Target, a CSD domain-containing protein from Rhodospirillales: MLDTSVIVDQTENEMPDIQARVKWFNATKGFGFVQAGEKLPDAFLHISVLEKAGHRSLPEGAELICDLTNGDKGLQVKNIHRVESIPEPPPPPGSESGEPTIEGIVKFFNADKGYGFVSPDDGSRDIFISARILERSGIYRIAQNQRIKMETEDGDKGPLATIVQLLD

Starting design, a 65-residue minibinder: DDEAEERRRMRDIMAWLERNMAPDKARAVREAVERLLAQGSWESFREAIELLEESFWEFLFGPPQ

Predicted complex (target, then binder):
């Protein structure tokens, strides 16, 4: 009788009850990756799997218990049994840090491309904003002409927002 | 900081494509992405990300309608 320990095919397709950590998830595009272990490649996470578990997004560092499947298009999260922890989002701009802030008006935001610009109230150069920073700040929708408060930094390609908050 | 994180996400997508798609197709995607990144603007940087994400979805589900 062959020892089942030498039958590799059964373990290549399904990996149940894996503890994984979200590397990142892009809610606008509907996908992300999880890291399931140092010896496993990243697993693709589709938004439909996440929605069945009761979430629209998960931040980097979120820990979950899931089943993985290794299909013809790579390693994927098949389902999520539970989310064990979710990291705390960053504080609003200018709160605990004392960092200077700037206010402005959203010039545009292209949801399909995941970026836009803000026209600062002081007339300085437009400030780049990305979908990632909005999501980290808990913002899933933004529109032209909305008022916004930001912490910024100078980047090689111009100023960019690092923390944002919508204003009324 | 935000640019560094976006580059990390690009590396993750590209690594996944290189593991799972045909090598000549993966190389073509990488070369196209690198050409856009070399242009050095925020716009071309975002275009590189979009190209990579479109290639990812096309590989998984076929061409968009």
């Amino acid at each position: 009788m062959l020892d089942t320990s030498v039958i590799v095919d059964q373990t290549e397709n399904e990996m149940p009850d894996i503890q994984a950590r979200v590397k990142w998830f892009n809610a606008t595009k509907g996908f992300g990756f999880v890291q399931a272990g140092e010896k496993l490649p990243d697993a693709f996470l589709h938004i439909s799997v996440l929605e069945k578990a009761g979430h629209r997004s998960l931040p980097e560092g979120a820990e979950l218990i899931c089943d993985l499947t290794n299909g013809d298009k790579g390693l994927q999260v098949k389902n999520i049994h539970r989310v064990e922890s979710i990291p705390e989002p960053p504080p609003p701009p200018g709160s605990e840090s004392g960092e200077p802030t700037i206010e402005g008006i959203v010039k545009f935001f292209n949801a399909d491309k995941g970026y836009g610009f803000v026209s600062p109230d002081d007339g300085s150069r437009d400030i780049f904003i990305s979908a990632r920073i909005l999501e980290r700040s808990g913002i899933y929708r933004i529109a032209q002409n909305q008022r916004i408060k930001m912490e910024t930094e100078d980047g090689d390609k111009g100023p960019l927002a690092t923390i944002v908050q919508l204003l009324d | 900081d935000d640019e560094a994180e976006e580059r990390r996400r690009m590396r993750d997508i590209m690594a996944w494509l290189e593991r799972n798609m045909a090598p000549d197709k993966a190389r073509a995607v990488r070369e196209a992405v690198e050409r856009l990144l070399a242009q050095g603007s925020w716009e071309s940087f975002r275009e590189a990300i979009e190209l990579l994400e479109e290639s990812f979805w096309e590989f998984l589900f076929g061409p968009p309608q």

The binder lays helices 1 and 3 across two patches of the target. One centres on the target's aromatic W24, F31, F33 and F44, bordered by its K73 and G74 loop. The other surrounds target F128 and includes Y115, R132, K157 and L160. All structures and outcomes here are computed predictions, untested by experiment. Each mutant is compared with the parent sequence, meaning the best design so far, and replacements always refer to the binder.

W16Y changes a helix 1 tryptophan that lies against target F33, F44, K73 and G74. The binder with this replacement should bind the target far more avidly than the starting design. The tyrosine keeps those contacts and adds hydrogen bonds to the backbone of target K73 and L75. Its hydroxyl probably anchors the loop while its ring still covers the aromatic surface. This mutant becomes the parent sequence.

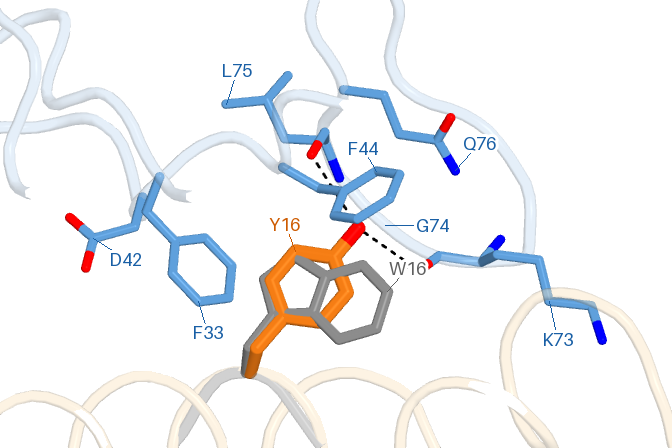
W16Y among target F33, F44, K73 and L75, with the old side chain gray, the new one orange and target residues blue. Each close-up shows one of several predicted models, with close polar atoms joined by dashes; only those that persist from model to model count as bonds in the text.

Y16R/E50I replaces that tyrosine and a helix 3 glutamate that forms a salt bridge with target K113. Our model suggests that the pair hinders recognition of the target. The arginine still hydrogen bonds to the target backbone but leaves target F44, and the isoleucine touches target K113 without pairing with its charge. Either loss could account for the decline.

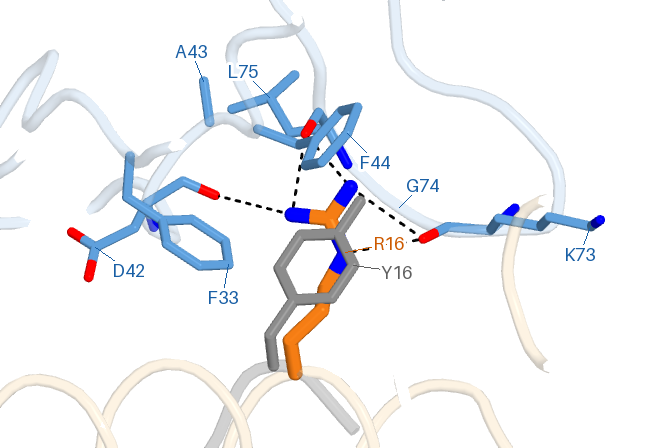
Y16R beside target F33, D42, F44, K73 and L75.

D12S/Y16N alters the same tyrosine and a helix 1 aspartate, which pairs with target K23, hydrogen bonds to target W24 and touches target F33. According to the prediction, this makes the binder far worse at holding the target. The mutant cannot be placed reliably, so its contacts are unknown. Shortening both side chains may leave too much of the aromatic patch uncovered.

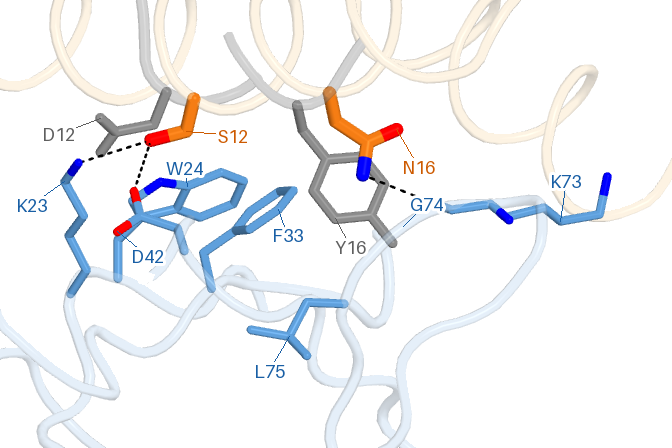
D12S/Y16N with target K23, W24, F33 and K73.

R46F/F56W changes helix 3. The arginine touches target Y115 and F128 and hydrogen bonds to the backbone of target K113, while the phenylalanine sits among target F31, F33 and F44. This mutant should bind far less avidly than the parent sequence. No dependable arrangement of the complex emerges. Crowding by the tryptophan and loss of the arginine's hydrogen bond are both plausible causes, and they cannot be separated here.

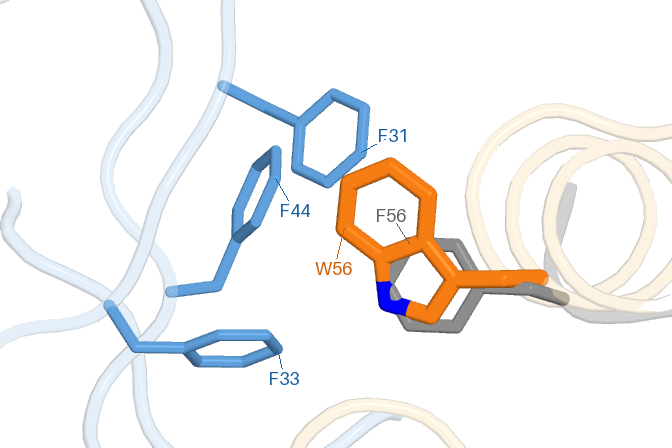
F56W with target F31, F33 and F44.

In R9Y/I13M, on helix 1, the original arginine touches target W24 and the like-charged R132, and the isoleucine meets target W24, F31 and F33. Our model suggests that these replacements have little effect on recognition. The tyrosine rests against target W24 and F31, while the methionine keeps only F31. Relief of charge repulsion may offset the lost packing. The parent sequence stays as it is.

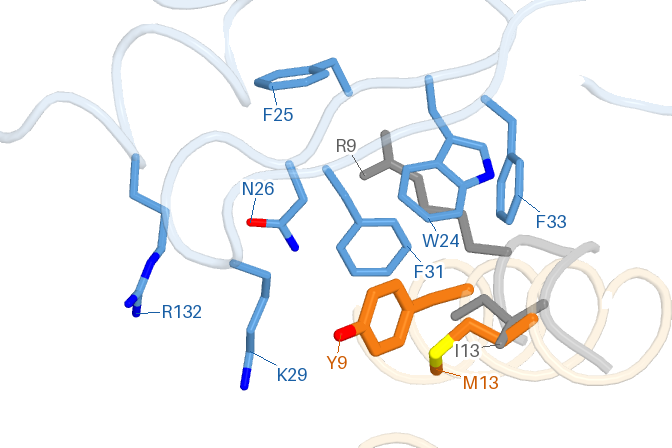
R9Y/I13M near target W24, F31, F33 and R132.

Y16A/R19K replaces the tyrosine between the target's aromatic patch and K73 loop, along with a helix 1 arginine resting on target P41. The prediction is that the binder becomes far worse at holding the target. Its position is too uncertain for contacts to be read. Alanine has neither ring nor hydroxyl, which makes it the likelier cause, although the lysine may contribute.

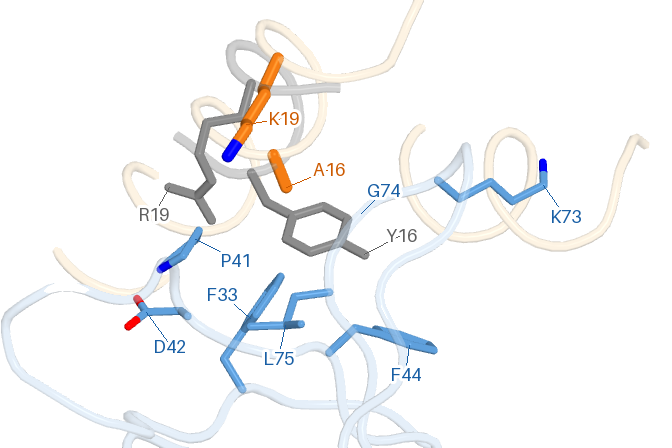
Y16A/R19K with target F33, P41, F44 and K73.

D2Y/L60M changes both ends of the binder. The helix 1 aspartate hydrogen bonds to target S130, pairs with R132 and touches I133 and L160, while the helix 3 leucine contacts target F44. The mutant should bind more avidly than the parent sequence. The tyrosine lies against target F128, S130, R132 and L160, and its backbone hydrogen bonds to R132. The methionine reaches target K73 and Q76 as well as F44. Broader packing at either end could explain the gain, and both replacements are carried forward.

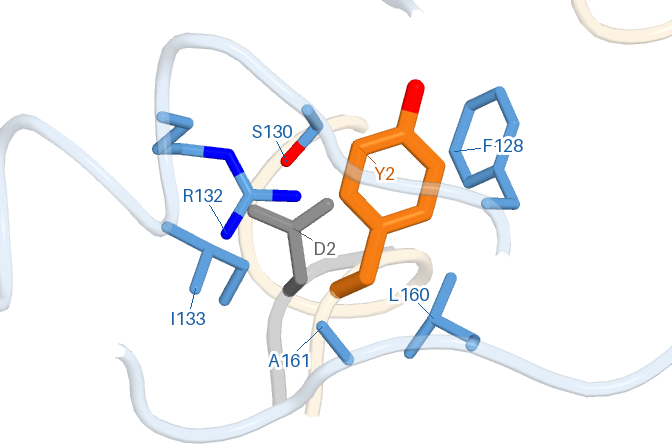
D2Y among target F128, S130, R132 and L160.

E53W/F61L replaces a helix 3 glutamate paired with target K29 and a phenylalanine touching target F44 and H46. Our model suggests that this combination hinders recognition. The tryptophan lies against target K29 and F31, but the leucine finds no lasting partner. New backbone hydrogen bonds from binder G62 and P63 to target K73 apparently do not make up for the lost salt bridge and aromatic contact.

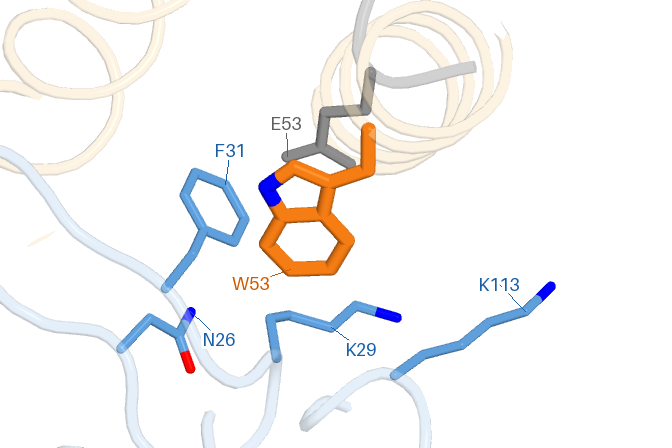
E53W beside target N26, K29 and F31.

D1S/W57L changes the N-terminal aspartate, close to the like-charged target E153, and a helix 3 tryptophan touching target F31 and H46. According to the prediction, the binder becomes better at holding the target. The serine makes no persistent contact, and the leucine keeps only target F31. Binder E53 trades its salt bridge with target K29 for a hydrogen bond to target N26. Less repulsion at the terminus or an easier fit for leucine may be responsible. Both replacements join the parent sequence.

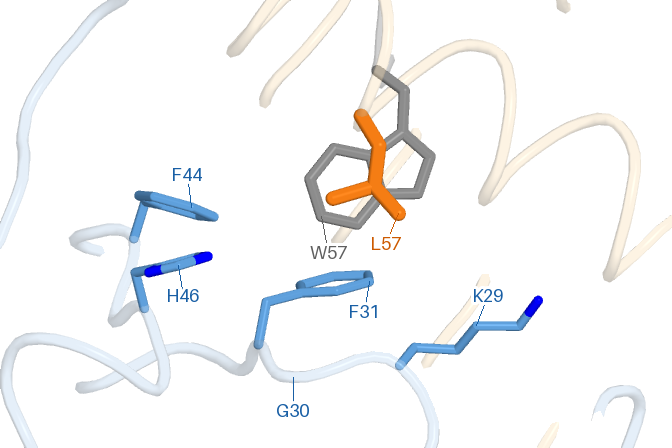
W57L near target F31, F44 and H46.

D12P/Y16H replaces the aspartate bonded to target K23 and W24 and the tyrosine bonded to the backbone of target K73 and L75. This mutant should bind about as avidly as the parent sequence. The proline touches target W24, F33 and D42. The histidine meets target F33 and G74 and keeps the hydrogen bond to K73. A polar ring may partly stand in for tyrosine, and removing an acid near target D42 may compensate for lost contacts. Neither replacement is kept.

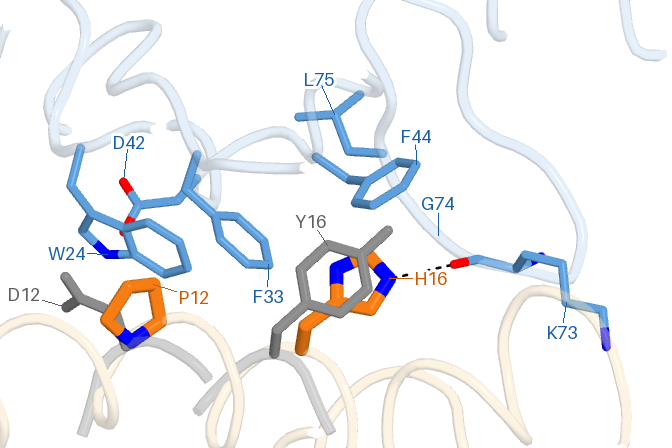
D12P/Y16H with target W24, F33, D42 and K73.

E5S/E43V removes two glutamates. The one in helix 1 pairs with target R132 but also lies near the acidic target E60, and the one in helix 3 touches target F117. Our model suggests that the change enhances recognition. The serine hydrogen bonds to target R132, and the valine keeps the contact with target F117. The benefit may come from less repulsion, from a nonpolar partner for the phenyl ring, or from both. This mutant becomes the parent sequence.

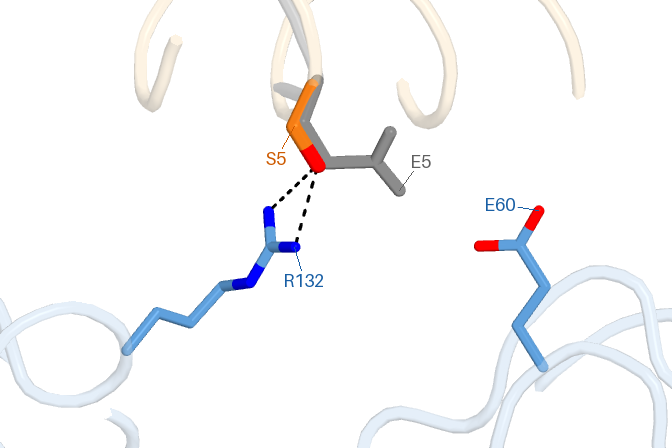
E5S with target E60 and R132.

S5E/Y16D restores glutamate where serine hydrogen bonds to target R132, and replaces the tyrosine spanning target F33, F44 and the K73 loop. The binder is predicted to be worse at holding the target. The glutamate forms salt bridges with target R132 and R136, but the aspartate touches only target F33. It is probably too short to reach the loop and poorly suited to an aromatic surface, though the reversion may also cost something.

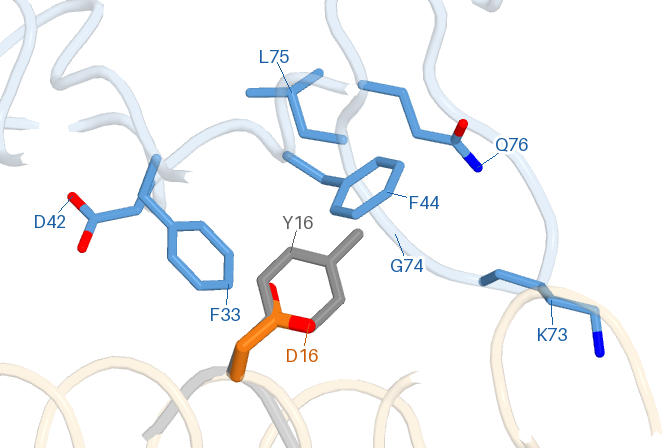
Y16D near target F33, D42, F44 and K73.

In Y2M/S41D, the original tyrosine covers target F128, S130, I133 and L160, while the serine, in a binder loop, only grazes target K157. The mutant should bind less avidly than the parent sequence. The methionine retains just target I133, and binder S5 loses its hydrogen bond to target R132. The aspartate remains at the fringe of the interface, so the missing ring is the more likely explanation.

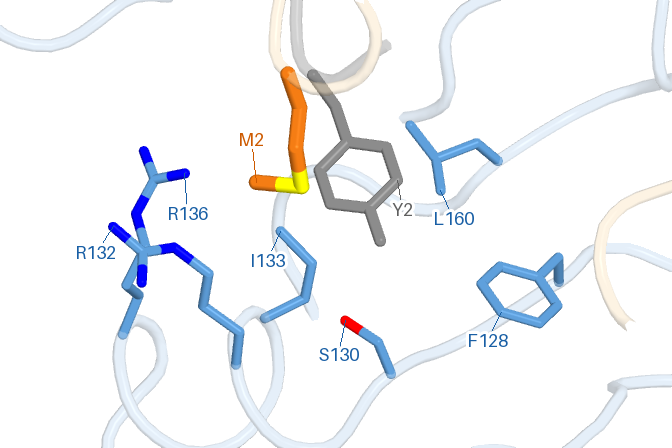
Y2M among target F128, S130, I133 and L160.

E3D shortens a helix 1 glutamate that lies along target K157 and forms a salt bridge with it. Our model suggests that this leaves recognition essentially unchanged. The aspartate gives up the packing but keeps the salt bridge, so side-chain length seems to matter little here. The parent sequence retains glutamate.

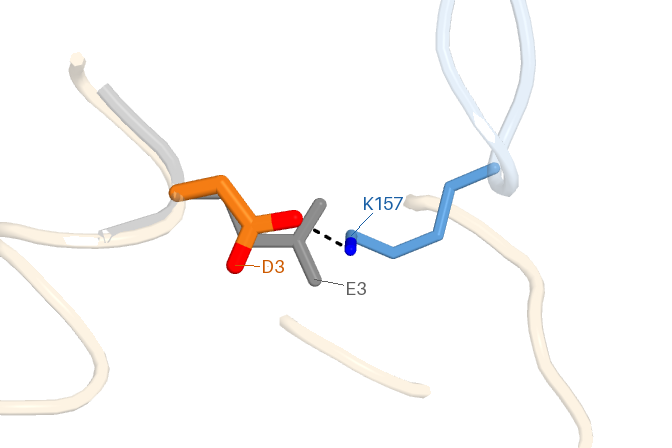
E3D beside target K157.

G40Q/W42L changes a loop glycine that skims target D156 and K157, and a helix 3 tryptophan that sits against target F128, K157, G158 and L160 and hydrogen bonds to the G158 backbone. According to the prediction, the binder becomes worse at holding the target. The glutamine stays peripheral, while the leucine reaches only target F128 and K157, and binder F45 loses touch with K157. Leucine probably fills this site less well, and its side chain cannot hydrogen bond.

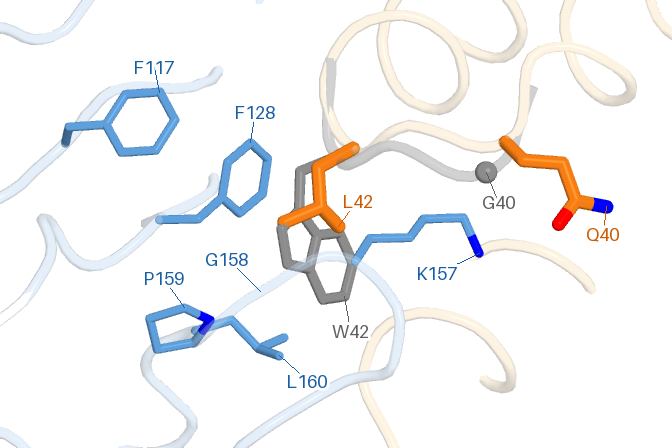
G40Q/W42L with target F128, K157, G158 and L160.

W42Y replaces only that tryptophan, between target F128 and the K157 loop. This mutant should bind less avidly than the parent sequence. The tyrosine keeps the same partners, including the hydrogen bond to target G158, so the contacts do not explain the result. The larger indole may simply fit the surface more closely.

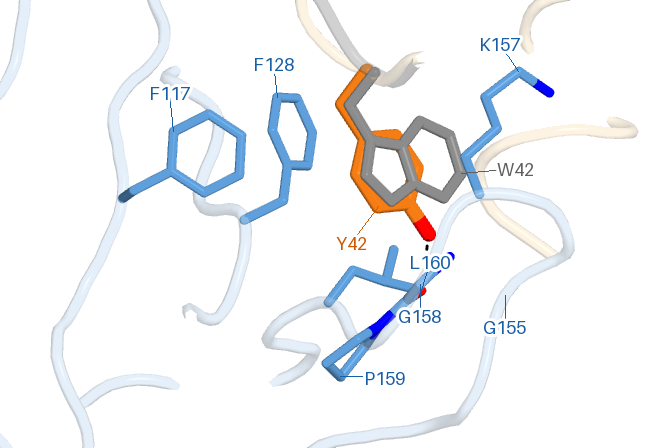
W42Y near target F128, K157, G158 and L160.

R9Y/R46D replaces two arginines. The first touches target W24 near R132, and the second meets target Y115, F128 and the K113 backbone. Our model suggests that recognition is about the same. The tyrosine keeps target W24 and hydrogen bonds to target N26, while the aspartate retains only target F128. Contacts also shift around binder Y2, S5 and E6, so gains and losses may cancel. The parent sequence is unchanged.

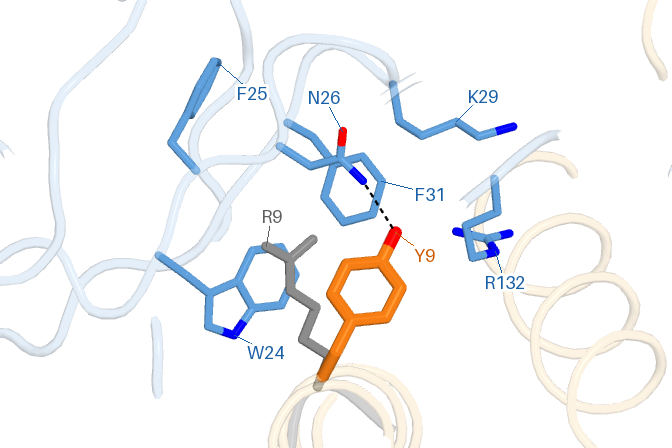
R9Y with target W24, N26 and R132.

E6R/Y16K changes a helix 1 glutamate paired with target R132 and the tyrosine that lies on target F33 and F44 beside the K73 loop. The prediction makes this binder far worse at holding the target. The arginine puts a positive charge next to target R132. The lysine hydrogen bonds to the backbone of target D42 and L75 but loses target F44 and K73. Charge repulsion probably compounds the loss of the ring.

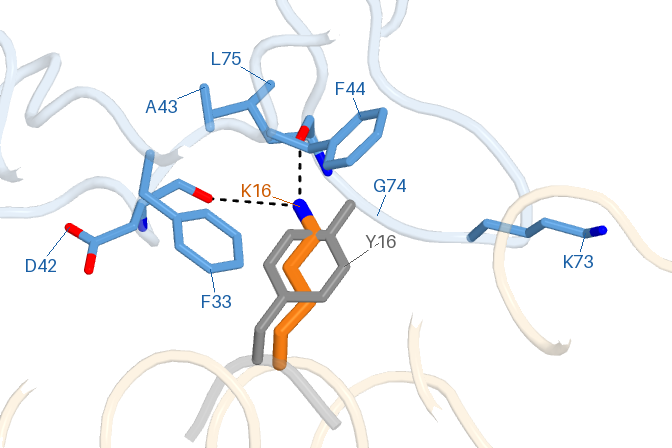
Y16K among target F33, D42, F44 and L75.

Y2F/Y16N replaces both helix 1 tyrosines, one touching target F128, S130, I133 and L160, the other spanning target F33, F44 and the K73 loop. The mutant should bind less avidly than the parent sequence. The phenylalanine meets target R132, I133 and L160 but leaves F128 and S130, and the asparagine touches only target F33. Lost contact at either position could be responsible.

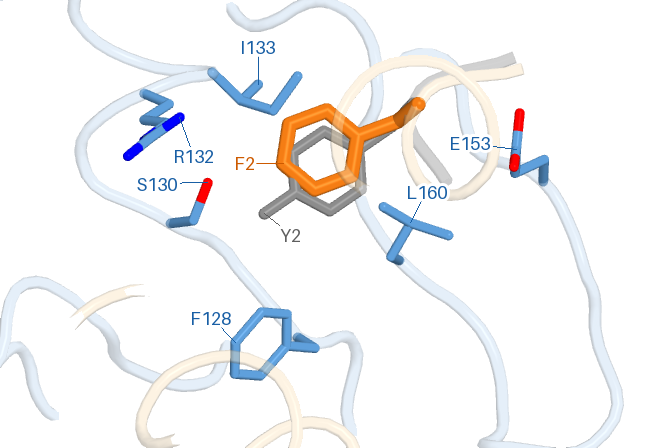
Y2F beside target F128, S130, R132, I133 and L160.

The best design overall is D1S/D2Y/E5S/W16Y/E43V/W57L/L60M, which is predicted to bind far more avidly than the starting design.

Its sequence: SYEASERRRMRDIMAYLERNMAPDKARAVREAVERLLAQGSWVSFREAIELLEESFLEFMFGPPQ

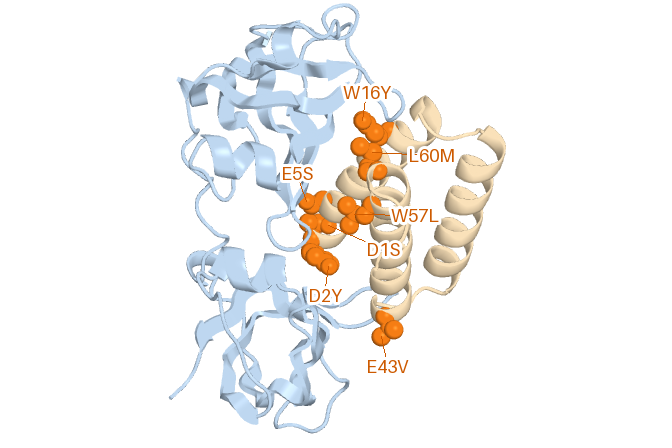
The final complex, with the target pale blue, the binder pale orange and side chains that differ from the start as orange spheres.

Against this target, the predictions favor aromatic side chains that cover a nonpolar patch and also hydrogen bond to the adjoining backbone. Binder position 16 is the clearest case: tyrosine lies on target F33 and F44 while bonding to K73 and L75, and it ranks far above tryptophan. Histidine is tolerated there alongside D12P, whereas every mutant without a ring at 16 falls behind, although each carries a second replacement. At binder position 42, facing target F128 and the K157 loop, tryptophan is preferred to tyrosine. At position 2, tyrosine appears to suit the surface around target F128 and L160.

The remaining preferences rest on paired replacements and are less certain. The favored binder covers target F31, F33 and F44 with its own F56, L57, M60 and F61, and sets V43 against target F117. It has neutral serines at positions 1 and 5, where acids would lie near target acids, and glutamate at 6 to pair with target R132. Binder positions 9, 13 and 46 allow some variation, as does the length of the acid at 3, which is tested alone. The predictions argue against small or charged residues at 16 and smaller side chains at 42, and more tentatively against extra bulk at 56, loss of the ring at 61 and a positive charge at 6.